# Editing a minibinder against a plant heavy metal-associated protein

The target is heavy metal-associated isoprenylated plant protein 16-like, from Lamiales, possibly a single domain of it.

Target sequence: MKQKIVIKVSMNDEKSRSKALKISVCVSGVESAALTGGGKNQVEVVGEGIDAVELTRRLRKNVAYAELVSVGEGKKEAP

The starting design is an 80-residue minibinder: SEEDIDEDDIDDELFDFMLKAYEEYLSEEKGDSESSRENAIKKAIDAVRNKKNPSLEDAASEESLKKIAKLMRKIRIISN

Predicted complex (target, then binder):
């Protein structure tokens, strides 16, 4: 099942946004990641078998305050 | 699905530099196709290799560049 996970992260500069993306794409099961939301304060990941709690904890530990916003079913991506 | 790149193996400053270069080169492409993204990734790699940023030389091994390129293929740049 493809998952779509959105995490709000209190990122205040470009380096924290870059680090959030680095962490997100290194998490097992993540197939794509993007910064979304106004002010680019949300990380959106799509993949399979993602531990959303673990991803949130790693962002909180290494980047900034983070809170899990949603976990849902993602769409299949065209190749 | 068997690629586990440890974030600790990737230098934060190198990743930041390459991501910024990638965004810049992608904005110069017409559209956001797979070929446009691959072209922008290649240009970002070249920017590291050819611009000779001394602060990044020790972190910019060929292995690191390949790992970052693999990670950047997962990153979607959202334009407003």
């Amino acid at each position: 099942m493809k998952q779509k996970i959105v995490i709000k992260v209190s990122m205040n500069d470009e380096k924290s946004r870059s680090k959030a993306l680095k962490i997100s794409v290194c998490v097992s099961g993540v197939e794509s990641a993007a910064l979304t939301g106004g002010g680019k304060n949300q990380v959106e990941v799509v993949g399979e078998g993602i531990d959303a709690v673990e991803l949130t904890r790693r962002l909180r530990k290494n980047v900034a305050y983070a809170e899990l916003v949603s976990v849902g079913e993602g769409k299949k991506e065209a190749p | 699905s068997e690629e586990d790149i440890d974030e600790d193996d990737i230098d934060d400053e190198l990743f930041d530099f390459m991501l910024k270069a990638y965004e810049e080169y992608l904005s110069e492409e017409k559209g956001d196709s797979e070929s446009s993204r691959e072209n922008a990734i290649k240009k970002a790699i070249d920017a590291v290799r050819n611009k000779k940023n001394p602060s990044l030389e020790d972190a910019a091994s060929e292995e690191s560049l390949k790992k970052i390129a693999k990670l950047m293929r997962k990153i979607r740049i959202i334009s407003n």

The site on the target has a helical face, where E14, K15, S18, K19 and K22 form a polar, lysine-rich patch beside the nonpolar L21, V25 and C26. It also includes a strand from E31 to T36 and the loop residues S28, V30, K40 and A78. The binder meets the helical face with its opening loop and its first and fourth helices, while its tail follows the strand.

All structures and binding effects described here come from computation, not from experiment. Each mutant is compared with the baseline, the best design up to that point.

## E13→V and D16→E

These two edits in the first helix leave predicted affinity about the same. Binder E13 forms a salt bridge with target K15, which valine gives up. At position 16, the longer glutamate rests against target K15 and S18, but it loses the hydrogen bond to S18 and brings its negative charge near target E14. The changes may offset one another, and neither edit is kept.

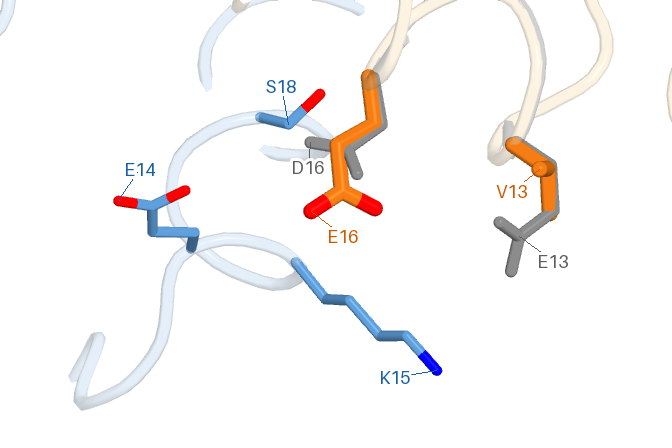
D16→E and E13→V near target E14, K15 and S18, with old side chains in gray, new ones in orange and target residues in blue. Only one of the repeated predictions is pictured each time, with dashes for its possible hydrogen bonds; a bond that most other predictions lack is treated as absent in the text.

## E7→A and K30→G

Making the loop edits E7→A and K30→G is computed to be favorable. Alanine gives up the glutamate's salt bridge to target R58, yet retains the backbone hydrogen bond to target K22 and the contact with target C26. Position 30 has no lasting contact with the target before or after. The contacts do not explain the improvement, and neither edit can be credited alone. Both enter the baseline.

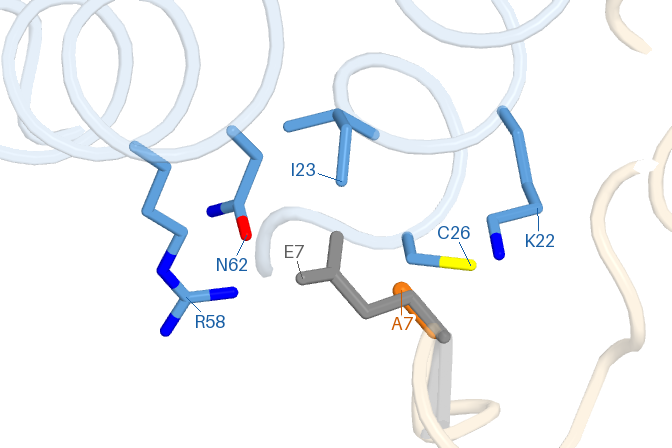
E7→A with target K22, C26 and R58.

## D12→N and L71→W

Together, these edits bring a large predicted loss. In the first helix, N12 exchanges salt bridges with target K19 and K22 for a hydrogen bond to K22. In the fourth, W71 lies against target V25 and C26 as leucine does, but binder I5 leaves C26 and binder E13 loses its bridge to target K15. The bulky indole may crowd the nonpolar patch, though this pair cannot isolate the cause. The baseline stands.

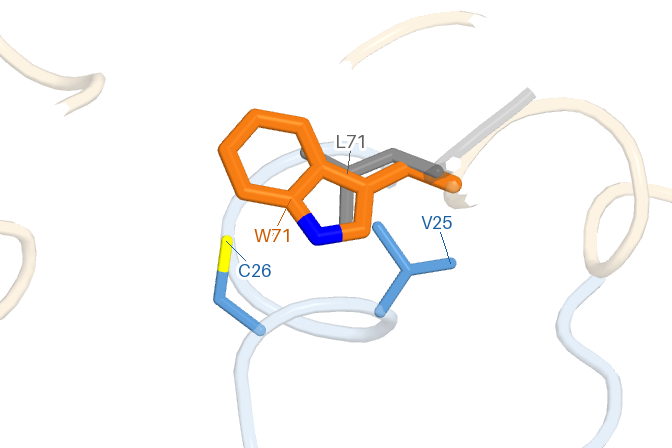
L71→W beside target V25 and C26.

## A7→R and I78→V

Predicted affinity decreases with A7→R in the opening loop and I78→V in the tail. Arginine loses alanine's hold on target K22 and C26. Valine only grazes the target, whereas isoleucine sits against target A34 and makes a backbone hydrogen bond to target K40. Binder I5 and K20 also lose contacts. A long, positive residue may be poorly suited near target K22 and R58, although either edit could contribute. Both are dropped.

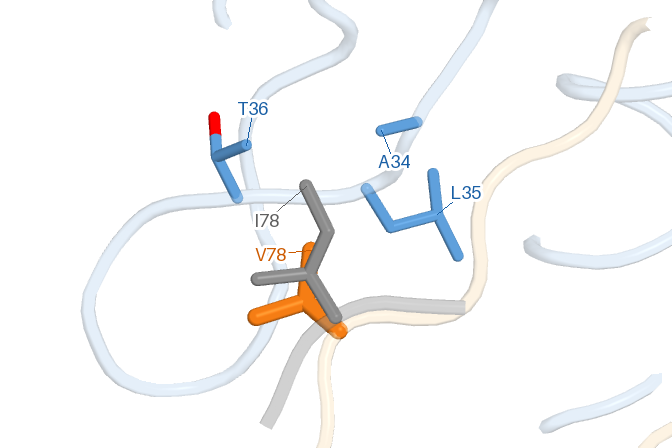
I78→V beside target A34, L35 and T36.

## D12→F and E13→R

Replacing these two first-helix acids has little predicted effect. Their salt bridges to target K15, K19 and K22 disappear, and R13 finds no stable partner. However, F12 lies across target K15, S18 and K19, while binder D16 pairs with target K15 and binder K20 hydrogen-bonds to target S18. Lysine offers a hydrocarbon stem as well as a charge, so nonpolar contact may help compensate. The baseline is unchanged.

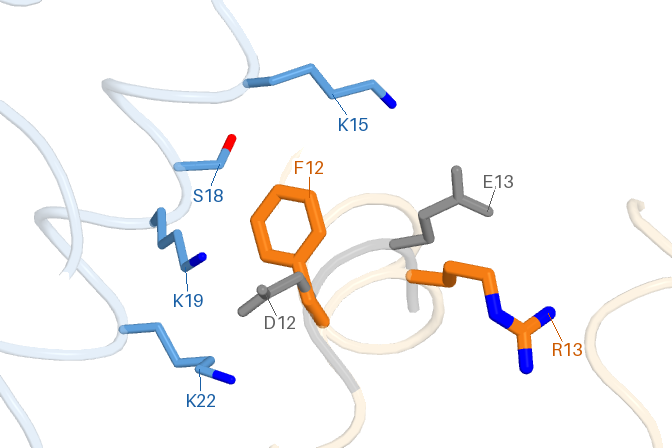
D12→F and E13→R with target K15, S18, K19 and K22.

## D12→S and F15→N

The modelled interaction gets much weaker with these first-helix edits. S12 no longer engages the target lysines. Binder F15 covers target S18 and K22, whereas asparagine keeps the K22 contact and hydrogen-bonds to the backbone of S18. Binder E13, D16 and K20 lose contacts too. Since the previous mutant tolerates losing the charge at position 12, the missing ring at 15 is the likelier cause, though serine may share the blame. Neither edit is kept.

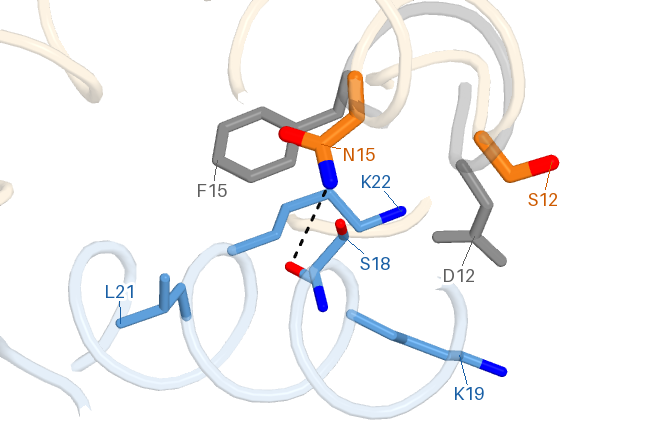
F15→N and D12→S with target S18, K19, L21 and K22.

## D16→A and I78→V

Shortening both side chains is computed to be roughly neutral. A16 cannot hydrogen-bond to target S18 as aspartate does, while binder K20 shifts to a salt bridge with target E14. V78 loses the contact with target A34 but here keeps its backbone bond to target K40. This suggests that A7→R accounts for more of the earlier loss than I78→V does. The baseline stays.

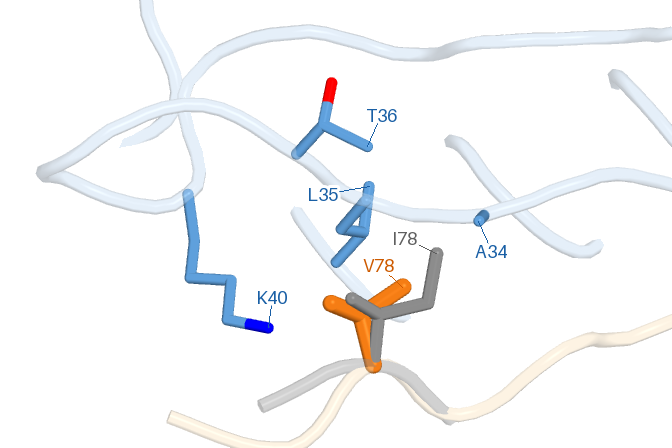
I78→V with target A34, L35, T36 and K40.

## L71→W and R76→L

The predicted effect of this pair is strongly negative. In the tail, L76 preserves the backbone pairing with target A33 and adds contact with target S32. W71 spreads over target K22, V25 and C26, and binder I5 again comes away from C26. Tryptophan now appears in two large predicted losses with different partners, which points to excess bulk at position 71. Both edits are discarded.

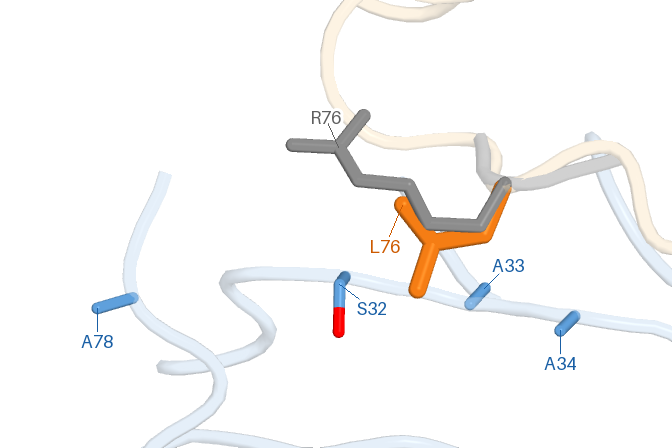
R76→L near target S32, A33, A34 and A78.

## D6→Q and N80→K

Predicted affinity hardly moves with these edits near opposite ends of the binder. Residue 6 only brushes target C26 in either form, and lysine loses the faint contacts of N80 with target G37 and K40. Binder I5 leaves target C26 here too, so that separation alone is unlikely to explain the tryptophan results. Neither edit is carried forward.

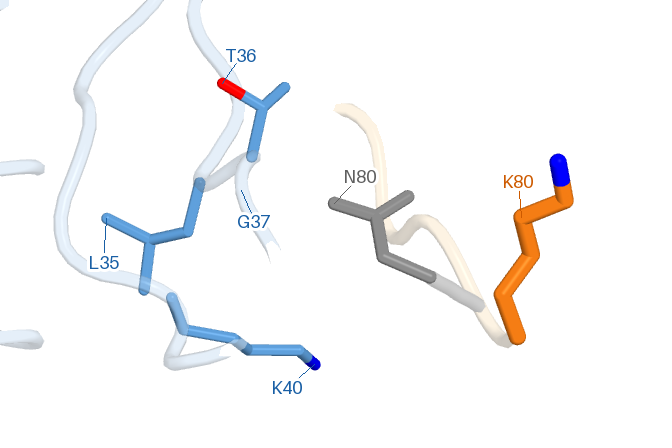
N80→K near target L35, T36, G37 and K40.

## D16→S and L71→F

This combination is computed to be unfavorable. S16 loses the hydrogen bond to target S18, and F71 reaches target K22 in addition to V25 and C26. Binder I5 and K20 lose their contacts with target C26 and E14, respectively. Because alanine is tolerated at 16, the aromatic ring at 71 is the more plausible cause: touching more residues need not mean fitting better. The baseline holds.

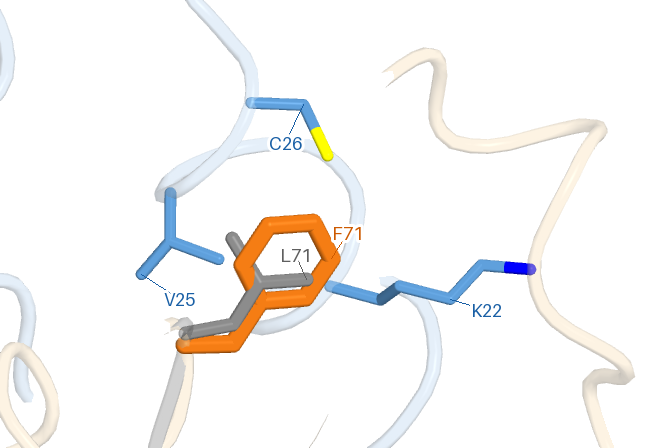
L71→F beside target K22, V25 and C26.

## D16→H and R76→W

Predicted affinity increases with D16→H and R76→W. Histidine keeps a hydrogen bond to target S18 and extends its contact to target E14 and K15. Tryptophan retains the backbone pairing with target A33 and reaches target A78. Binder E13 also settles against target K15, and binder K20 trades nonpolar contact with target E14 for a salt bridge. Both rings may help by covering more surface while preserving hydrogen bonds, but their shares cannot be separated. Both join the baseline.

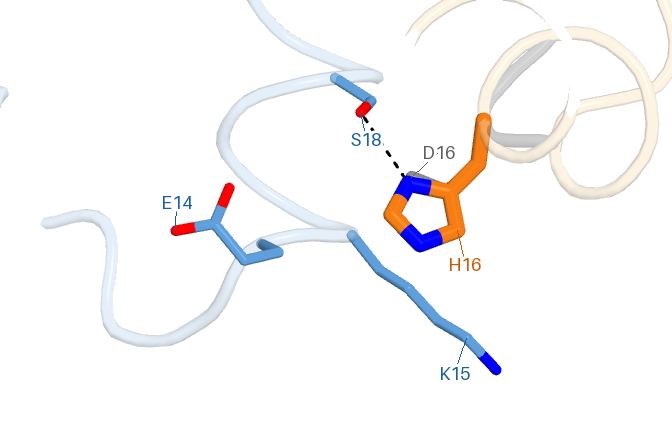
D16→H with target E14, K15 and S18.

## I10→V and S35→E

Against the new baseline, these edits give no clear predicted gain or loss. In the opening loop, V10 rests on target K22 and hydrogen-bonds to it through the backbone, just as isoleucine does, so the extra methyl group seems dispensable. Position 35, in the second helix, remains out of contact. Neither edit is adopted.

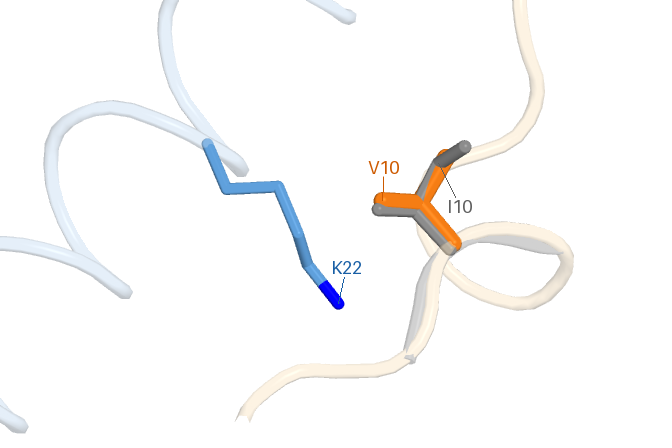
I10→V beside target K22.

## D6→V and K74→D

The modelled interaction stays about as strong with this pair. Position 6 still only skims target C26. At the end of the fourth helix, D74 loses lysine's contact with target V25 and its hydrogen bond to the backbone of target V30, while binder D4 lets go of target S28. Contact with target E31 and backbone pairing with target A33 survive, which may explain why reversing the charge is tolerated. The baseline remains.

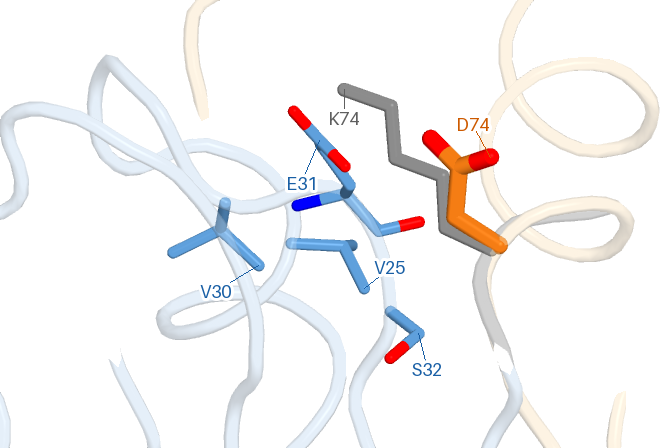
K74→D with target V25, V30, E31 and S32.

## D6→Q and K74→M

The predicted effect of these two edits is negligible. Q6 remains marginal, and binder D4 and I5 lose their contacts. Methionine, resembling lysine's stem, lies along target V25, V30 and E31. It lacks the hydrogen bond to V30 but keeps the backbone pairing with target A33, again suggesting that position 74 needs no positive charge. Neither edit is kept.

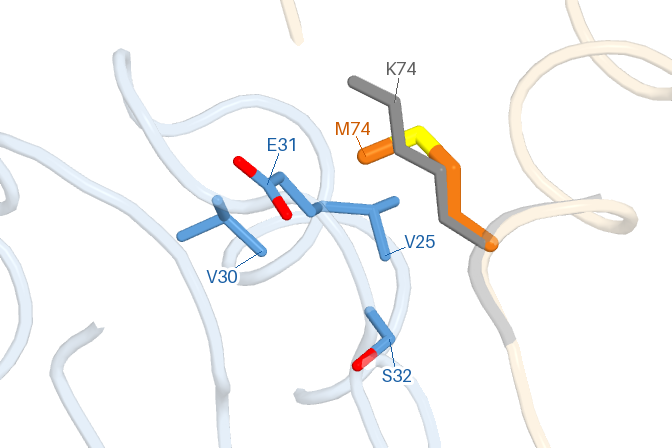
K74→M with target V25, V30, E31 and S32.

## I10→H and K20→R

Predicted affinity decreases sharply with these edits. H10 loses both the nonpolar contact and the backbone hydrogen bond with target K22, and R20, in the first helix, loses the salt bridge to target E14. Binder D4 and I5 also detach. Isoleucine may help seat the opening loop in a way that valine can and histidine cannot, but K20→R could contribute as well. Both are dropped.

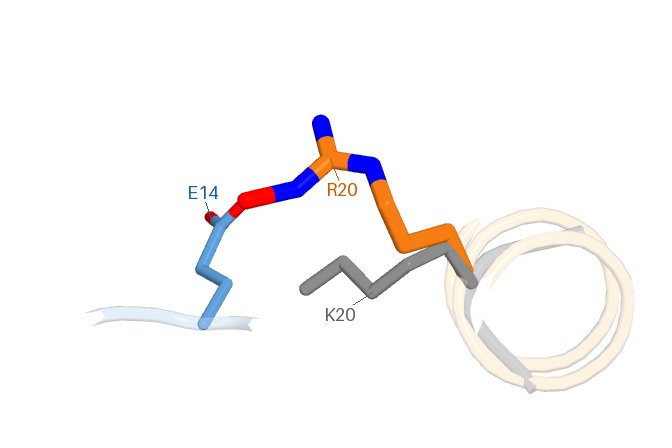
K20→R near target E14.

## D12→V and L19→I

These first-helix edits are computed to make little difference. V12 stays against target K19 without the aspartate's salt bridges, and I19 draws back from target S18. Binder F15 gains contact with target L21, while binder E23 approaches the like charge of target E14. Once more, a nonpolar residue seems able to stand in at position 12. The baseline is retained.

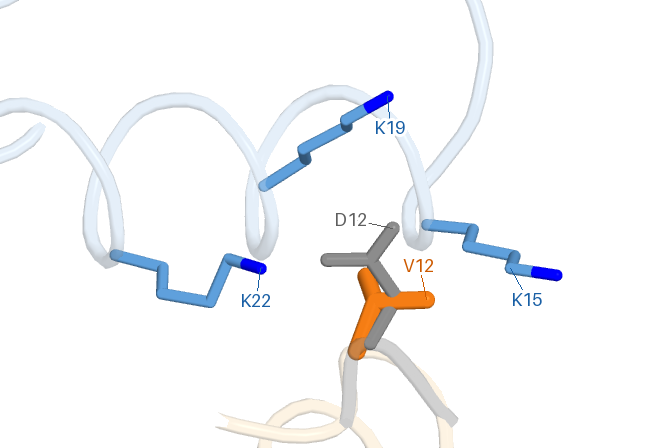
D12→V with target K15, K19 and K22.

## D4→N and E13→Q

Turning both acids into amides leaves predicted affinity essentially level. In the opening loop, N4 loses the hydrogen bond to target S28 and scarcely reaches it. Q13 replaces the salt bridge to target K15 with a hydrogen bond. Neither charge appears essential, and neither edit is kept.

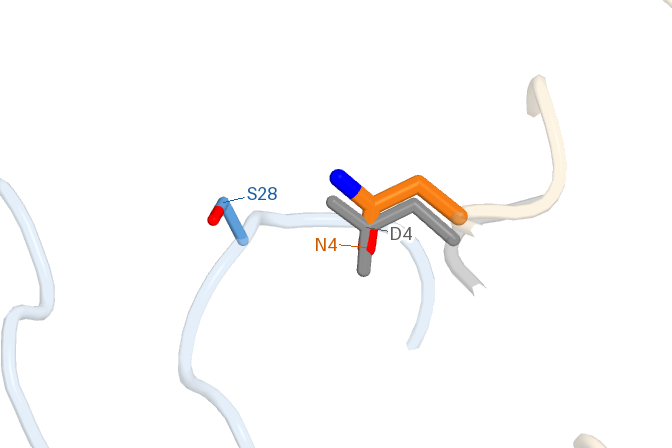
D4→N beside target S28.

## The final design and what the predictions favor

The best design overall carries E7→A, K30→G, D16→H and R76→W. Its predicted affinity exceeds that of the starting design, and its interface is modelled with confidence.

Final sequence: SEEDIDADDIDDELFHFMLKAYEEYLSEEGGDSESSRENAIKKAIDAVRNKKNPSLEDAASEESLKKIAKLMRKIWIISN

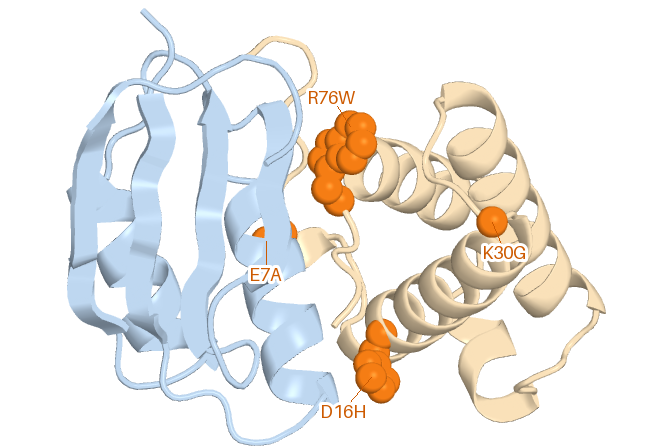
The final complex, with the target in pale blue, the binder in pale orange and side chains that differ from the start as orange spheres.

Because every mutant carries two edits, preferences at single positions are inferences. The predictions favor well-fitted nonpolar side chains on the target's helix: isoleucine or valine at binder position 10 against target K22, phenylalanine at 15 over target S18 and K22, and leucine at 71 on target V25 and C26. Backbone hydrogen bonds complete the interface, joining binder residues 7 and 10 to target K22, and 74 and 76 to target A33. Alanine at 7 is favored together with glycine at 30, as is histidine at 16 together with tryptophan at 76.

Despite the target's many lysines, the binder's acids at 4, 6, 12 and 13 appear replaceable, as does its lysine at 74. The predictions argue against aromatic bulk at 71 and arginine at 7, and against the pairs D12→S with F15→N and I10→H with K20→R, each of which swaps a nonpolar residue on target K22 for a polar one.